An aspartate sits among leucines, an isoleucine and a phenylalanine on a helix of our target, a bacterial AraC family transcriptional regulator. What does such a surface ask of a nanobody? Every structure here is computed, so each effect on binding is a prediction rather than a measurement.

Target sequence: MILPTKHVRPDRALIGVGAEVIDILKRPMTISGLWDEMRGRRSLHAPNAPIDYQWFILSLDLLFTIGAVDFDRGLVRRAQS

Starting nanobody: QVQLQESGGGLVQAGGSLRLSCAASGTSISSKYAGWYRQAPGKERELVASISVFGLTTYADSVKGRFTISRDNAKNTVYLQMNSLKPEDTAVYYCAVSRGRSLLGLGENAYWGQGTQVTVSS

This is the structural model for those sequences.
Amino acid sequence: MILPTKHVRPDRALIGVGAEVIDILKRPMTISGLWDEMRGRRSLHAPNAPIDYQWFILSLDLLFTIGAVDFDRGLVRRAQS
Amino acid sequence: QVQLQESGGGLVQAGGSLRLSCAASGTSISSKYAGWYRQAPGKERELVASISVFGLTTYADSVKGRFTISRDNAKNTVYLQMNSLKPEDTAVYYCAVSRGRSLLGLGENAYWGQGTQVTVSS
């Protein structure tokens, strides 16, 4: 008997978290403010998929690395293009 | 001109503690990947600890639980707190700061300090 195998890829989770970050960033936000908003949205819309803080921080580093966000004087913002 | 100046090294007995500092000038570390490397005589330079722009830290297995990397953006300084030191921690310790945006950090394109000697006696 052959059973199907499911794999959850971390990079897909990071892409999803990154997209949520971009959607939240309508204006510059502190890291803590952004984190609170993301947790609040997950609590309302995906209560069975809570987000880990370390995953959140990794997604910010990824977004910064690819130039999607900037960080200046304690505020995260969408990069200008 | 970017300069990194390490300090805080020295001679310490096994089980002791040291705090290394890396003061940066000519660039802000607030949007930089930063790290500490070490090199013992006759060995390759190895990554000891790193800290990302948003504060994600990594450590070599040999130092986990004993060393802590941190950053003070207001002082433009990176720190390495070294506790429970062992003779095998004896090396020259180098600070490194990324030149650009890199999740992988510090490679050959980093800015490097001159190094500070740490010697741990038995």
């Amino acid at each position: 008997m052959i059973l199907p195998t499911k794999h959850v890829r971390p990079d897909r989770a990071l892409i999803g978290v990154g997209a949520e970050v971009i959607d939240i960033l309508k204006r510059p936000m502190t890291i803590s403010g952004l984190w609170d908003e993301m947790r609040g949205r997950r609590s309302l819309h995906a209560p069975n998929a809570p987000i880990d803080y370390q995953w959140f921080i990794l997604s910010l580093d990824l977004l910064f690395t690819i130039g999607a966000v900037d960080f200046d004087r304690g505020l995260v913002r969408r990069a200008q293009s | 001109q970017v300069q990194l100046q390490e300090s805080g090294g020295g001679l310490v007995q096994a089980g002791g503690s040291l705090r290394l500092s890396c003061a940066a000038s000519g660039t802000s570390i607030s949007s930089k990947y930063a790290g500490w490397y070490r090199q013992a005589p006759g060995k390759e330079r190895e990554l000891v600890a790193s800290i990302s722009v948003f504060g994600l830290t990594t450590y070599a297995d040999s130092v986990k639980g004993r060393f802590t990397i941190s950053r003070d953006n207001a002082k433009n300084t990176v720190y390495l707190q070294m506790n429970s030191l062992k003779p095998e921690d004896t090396a020259v310790y180098y600070c490194a700061v990324s030149r650009g945006r890199s999740l992988l950090g510090l490679g050959e394109n980093a800015y490097w300090g001159q190094g500070t000697q740490v010697t741990v006696s038995s």

Numbering runs sequentially along each chain, not by an antibody scheme. The binder's CDR2 loop lies against that aspartate, the target's Asp61, while CDR3 reaches the target's Thr65 and Asp70. Each trial mutates the best design so far, called the parent.

## Trial 1: Positions 53, 54 and 101

Are Val53His, Phe54Tyr and Arg101Ile together an upgrade over the parent?

Result: No, they are a large predicted downgrade, and the parent stays. The variant finds no reliable pose. In the parent, Val53 and Phe54 in CDR2 pack against the target's Phe64, and Arg101 in CDR3 forms a salt bridge with its Asp70. Isoleucine cannot make that bridge, but we cannot single out one mutation.

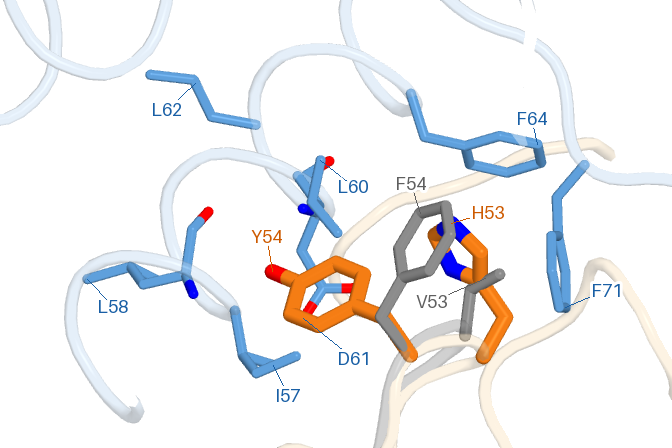
Phe54Tyr and Val53His laid onto the parent's pose near target Asp61, Phe64 and Phe71, with old side chains gray, new ones orange and target residues blue. Dashes in these pictures mark polar contacts in a single prediction; a bond that most other predictions lack is treated as absent in the text.

## Trial 2: Positions 33, 56 and 106

What's the verdict on Tyr33Phe, Leu56Ser and Leu106Asn?

Result: Favourable: predicted binding improves, and all three carry forward. In CDR1, Phe33 packs against the target's Phe64, where tyrosine had no steady contact. Ser56 trades leucine's packing on the target's Leu58 for light contact with its Ile57, Leu58 and Asp61. Position 106 makes no lasting contact either way, and the binder's Leu103 loosens its hold. The credit belongs to the set.

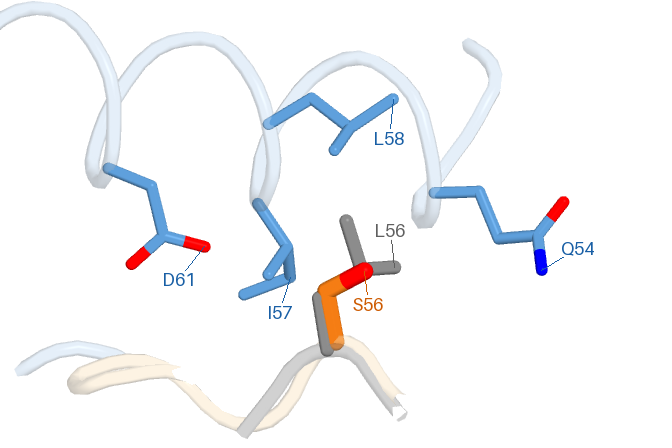
Leu56Ser beside target Gln54, Ile57, Leu58 and Asp61.

## Trial 3: Position 103

Should we expect Leu103Thr to leave binding intact, or change it?

Result: Leave it about intact, by prediction, so the parent stays. This CDR3 leucine only grazes the target's Thr65, and threonine makes no steady contact. The binder's Arg101 gains a backbone hydrogen bond to Thr65, perhaps offsetting a small loss.

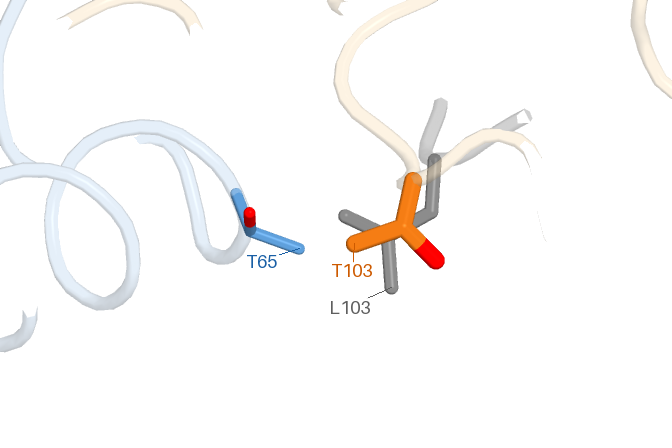
Leu103Thr near target Thr65.

## Trial 4: Position 32

Should Lys32Arg go into the affinity-maturation round?

Result: Yes; it is predicted to boost binding and joins the parent. Neither side chain at this CDR1 position touches the target consistently, so the contacts do not explain the gain.

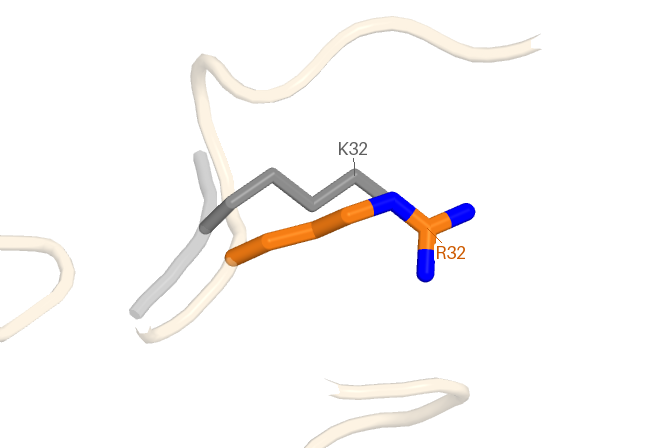
Lys32Arg, with no target residue close enough to draw.

## Trial 5: Position 56

Is Ser56Lys an upgrade over the parent?

Result: No, it is a large predicted downgrade, and serine stays. Like serine, lysine brushes the target's Ile57, Leu58 and Asp61, adding only a glancing contact with its Gln54. No salt bridge forms. A long, charged chain may fit poorly here, though the contacts hardly account for so large a loss.

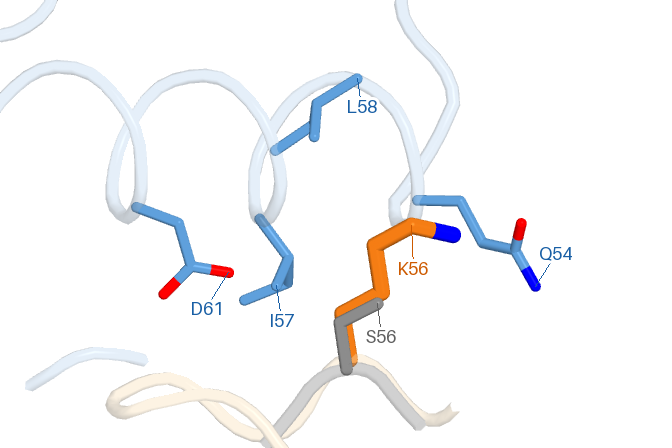
Ser56Lys near target Gln54, Ile57, Leu58 and Asp61.

## Trial 6: Position 52

What's the verdict on Ser52Gly?

Result: Favourable: modelled binding improves, and glycine is kept. The serine's hydrogen bond to the target's Asp61 disappears, yet the binder's Phe54 now reaches the target's Val69 and Val76. The binder's Phe33 moves from the target's Phe64 to its Thr65. Removing a side chain probably lets CDR2 settle more closely, which can be worth more than a hydrogen bond.

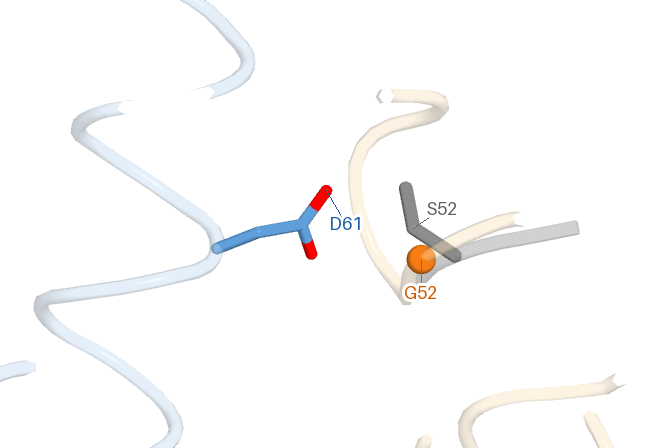
Ser52Gly beside target Asp61.

## Trial 7: Positions 52, 101 and 103

Would Gly52Asp, Arg101Glu and Leu103Asp leave binding intact, or change it?

Result: Change it, much for the worse in the model, so none is kept. No dependable pose emerges. In the parent, Gly52 lies by the target's Asp61, Arg101 pairs with its Asp70, and Leu103 rests on its Thr65. New acids facing an acidic site plausibly repel it, although none is tested alone.

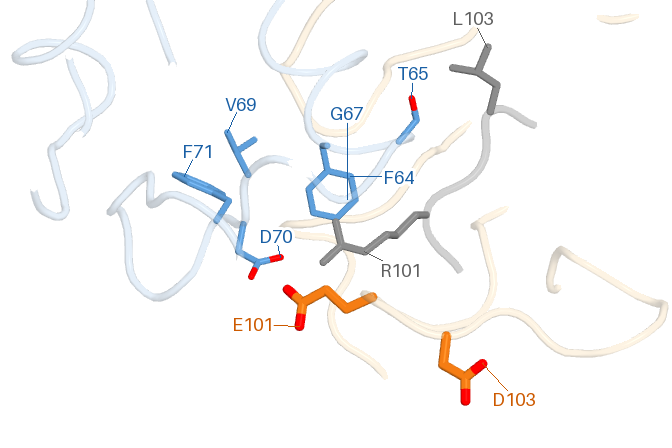
Arg101Glu and Leu103Asp laid onto the parent's pose near target Phe64, Thr65 and Asp70.

## Trial 8: Positions 30, 55 and 56

Should Ser30Arg, Gly55Thr and Ser56Asp go into affinity maturation?

Result: No; together they are predicted to undermine binding. In the parent, the backbone of binder residues 53 to 56 and the Ser56 hydroxyl hydrogen-bond to the target's Asp61. The variant loses these bonds and places Asp56 close to that like charge, a likely cost. Arg30 also gives up serine's faint contact with the target's Phe71.

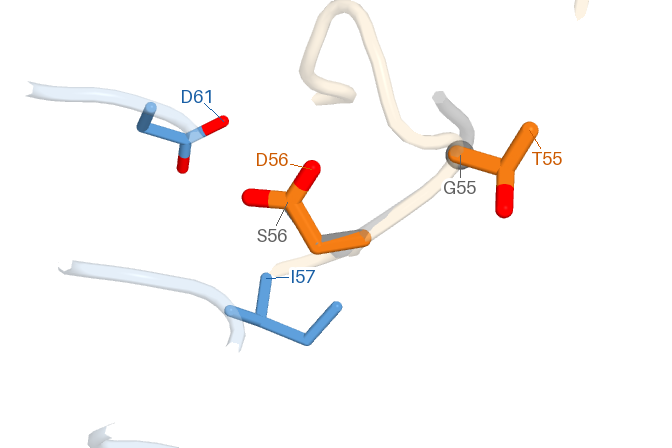
Ser56Asp and Gly55Thr near target Ile57 and Asp61, with the parent laid onto the new pose.

## Trial 9: Position 54

Is Phe54Ser an upgrade over the parent?

Result: No, predicted binding falls sharply, and phenylalanine stays. Its ring fills a hydrophobic pocket lined by the target's Ile31, Leu60, Phe64, Val69, Phe71 and Val76. Small, polar serine presumably leaves that pocket empty, and the model cannot place the variant with confidence.

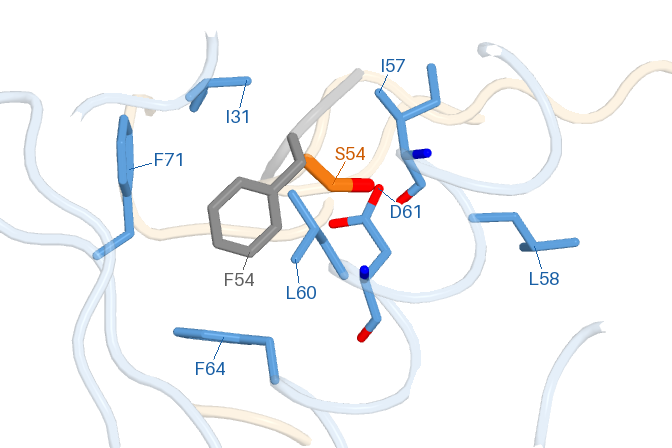
Phe54Ser laid onto the parent's pose among target Ile31, Leu60, Phe64 and Phe71.

## Trial 10: Positions 30, 56 and 101

What's the verdict on Ser30Leu, Ser56Arg and Arg101Met?

Result: Unfavourable, with much weaker predicted binding, so the parent stands. The pose becomes uncertain. Ser30 is peripheral, but Ser56 bonds to the target's Asp61, and Arg101 to its Asp70 and the backbone of its Phe64 and Val69. Methionine has arginine's flexibility without its charge or hydrogen-bond donors, while Arg56 echoes the earlier lysine. Either could contribute.

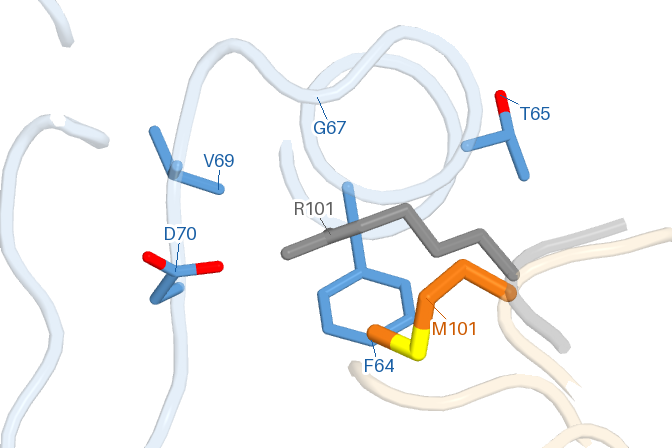
Arg101Met laid onto the parent's pose near target Phe64, Val69 and Asp70.

## Trial 11: Position 31

Should we expect Ser31Ala to leave binding intact, or change it?

Result: Leave it essentially intact, the model suggests, and serine stays. This CDR1 serine packs on the target's Phe64 and hydrogen-bonds to the backbone of its Phe71. Alanine merely skims both, so that bond seems dispensable.

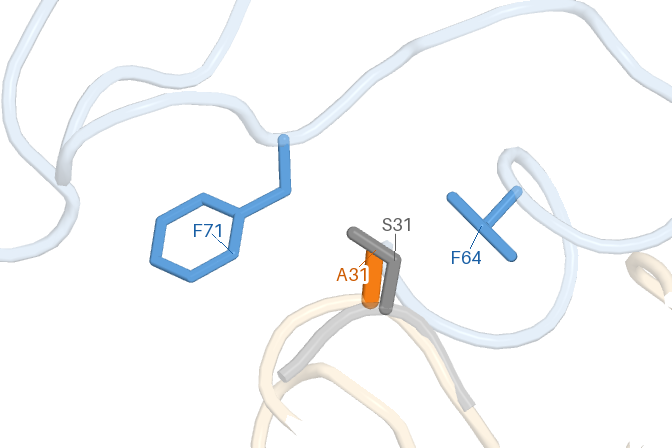
Ser31Ala beside target Phe64 and Phe71.

## Trial 12: Positions 52, 54 and 56

Should Gly52Glu, Phe54Trp and Ser56Thr go into affinity maturation?

Result: No; they are predicted to undermine binding severely. No convincing pose remains. All three parent residues contact the target's Asp61, which glutamate could repel, and tryptophan may overfill the Phe54 side chain's pocket. Their effects cannot be separated.

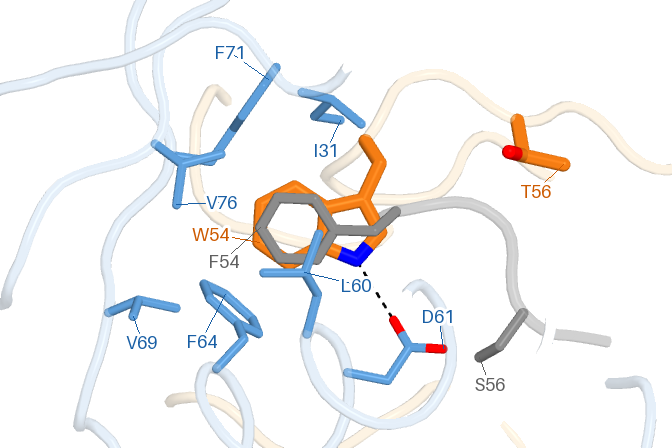
Phe54Trp and Ser56Thr with target Ile31, Leu60, Asp61, Phe64 and Phe71.

## Trial 13: Positions 31, 53 and 56

Are Ser31Tyr, Val53Ile and Ser56Thr an upgrade over the parent?

Result: No, they are a predicted downgrade and are dropped. Ile53 keeps valine's contacts and Thr56 still bonds to the target's Asp61, but Tyr31 loses serine's bond to the target's Phe71. The binder's Phe54 slips off the target's Phe64 and Val69, and its Gly55 releases Asp61. The combined bulk may unseat CDR2.

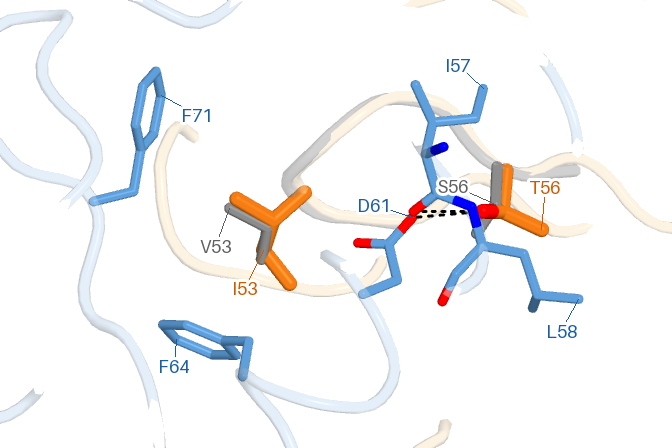
Ser56Thr and Val53Ile near target Ile57, Leu58, Asp61, Phe64 and Phe71.

## Trial 14: Position 54

What's the verdict on Phe54Tyr alone?

Result: Unfavourable, with far weaker computed binding, and it is not kept. Tyrosine retains the pocket contacts and even adds a hydrogen bond to the backbone of the target's Asp70. However, the pose shifts, and the binder's Phe33 and Leu103 leave the target's Thr65. Accommodating the hydroxyl apparently costs more than its bond returns.

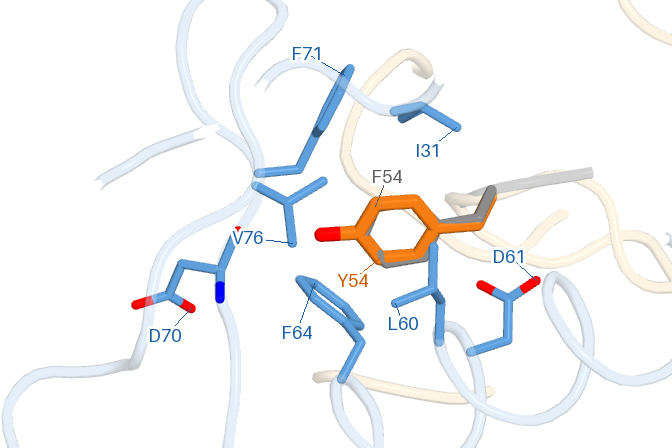
Phe54Tyr among target Ile31, Leu60, Phe64, Asp70, Phe71 and Val76.

## Trial 15: Position 54

Would Phe54Leu leave binding intact, or change it?

Result: Change it, for the worse by prediction, so phenylalanine stays. Leucine keeps much of the packing but misses the target's Val69 and Val76. It does less harm than serine or tyrosine, suggesting that the pocket wants a nonpolar group first and a full fit second.

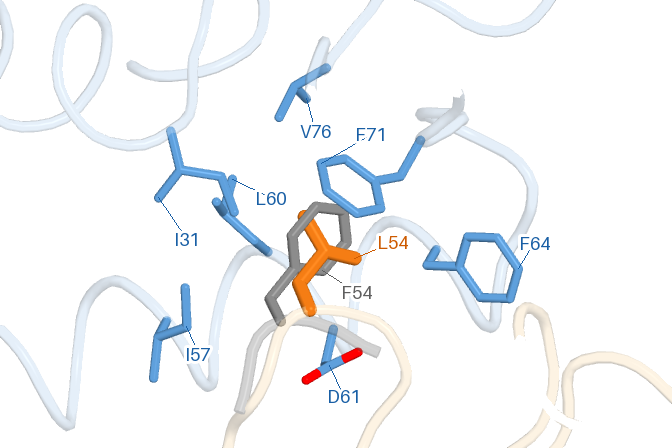
Phe54Leu among target Ile31, Leu60, Phe64, Phe71 and Val76.

## Trial 16: Position 33

Should Phe33Tyr go into affinity maturation?

Result: No; it is predicted to weaken binding, and phenylalanine remains. Phe33 packs on the target's Asp61 and Thr65. Tyrosine instead hydrogen-bonds to Thr65 and the Asp61 backbone and leans on the target's Phe64, while the binder's Leu103 loses Thr65. The new bonds may not repay the lost packing and the hydroxyl's lost water.

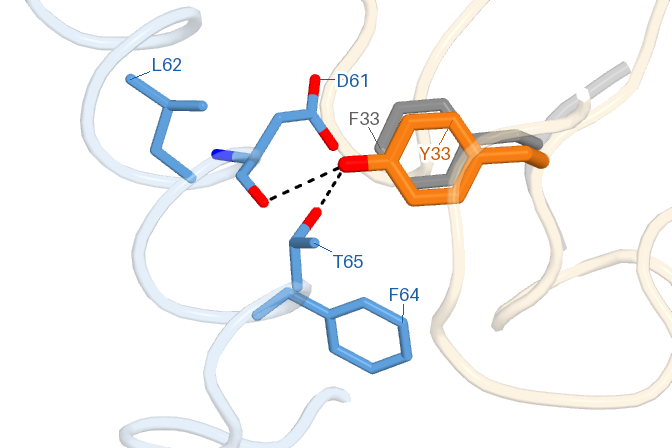
Phe33Tyr near target Asp61, Leu62, Phe64 and Thr65.

## What does this target want?

The best design comes from trial 6 and carries Lys32Arg, Tyr33Phe, Ser52Gly, Leu56Ser and Leu106Asn. Its predicted binding is far better than the starting nanobody's, with a confidently modelled interface.

Final sequence: QVQLQESGGGLVQAGGSLRLSCAASGTSISSRFAGWYRQAPGKERELVASIGVFGSTTYADSVKGRFTISRDNAKNTVYLQMNSLKPEDTAVYYCAVSRGRSLLGNGENAYWGQGTQVTVSS

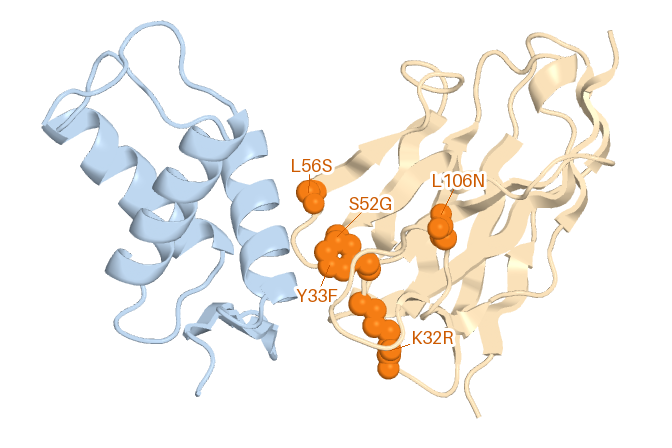
The whole final complex, with the target pale blue, the binder pale orange and side chains that differ from the start as orange spheres.

The predictions favor phenylalanine at binder position 54 to fill the hydrophobic pocket, and another at 33 against the target's helix. They favor a compact CDR2, with Gly52 making room and Val53 through Ser56 hydrogen-bonding to the target's Asp61. The binder's Arg101 suits the target's Asp70 and nearby backbone, though it is only ever replaced alongside other mutations. Arg32 helps for unclear reasons, while binder positions 31 and 103 tolerate alanine and threonine, respectively.

They disfavor a hydroxyl on either phenylalanine, a smaller side chain at 54, lysine at 56, and combinations that bring acids near the target's aspartates. On this surface, the models prefer a close fit to an extra hydrogen bond.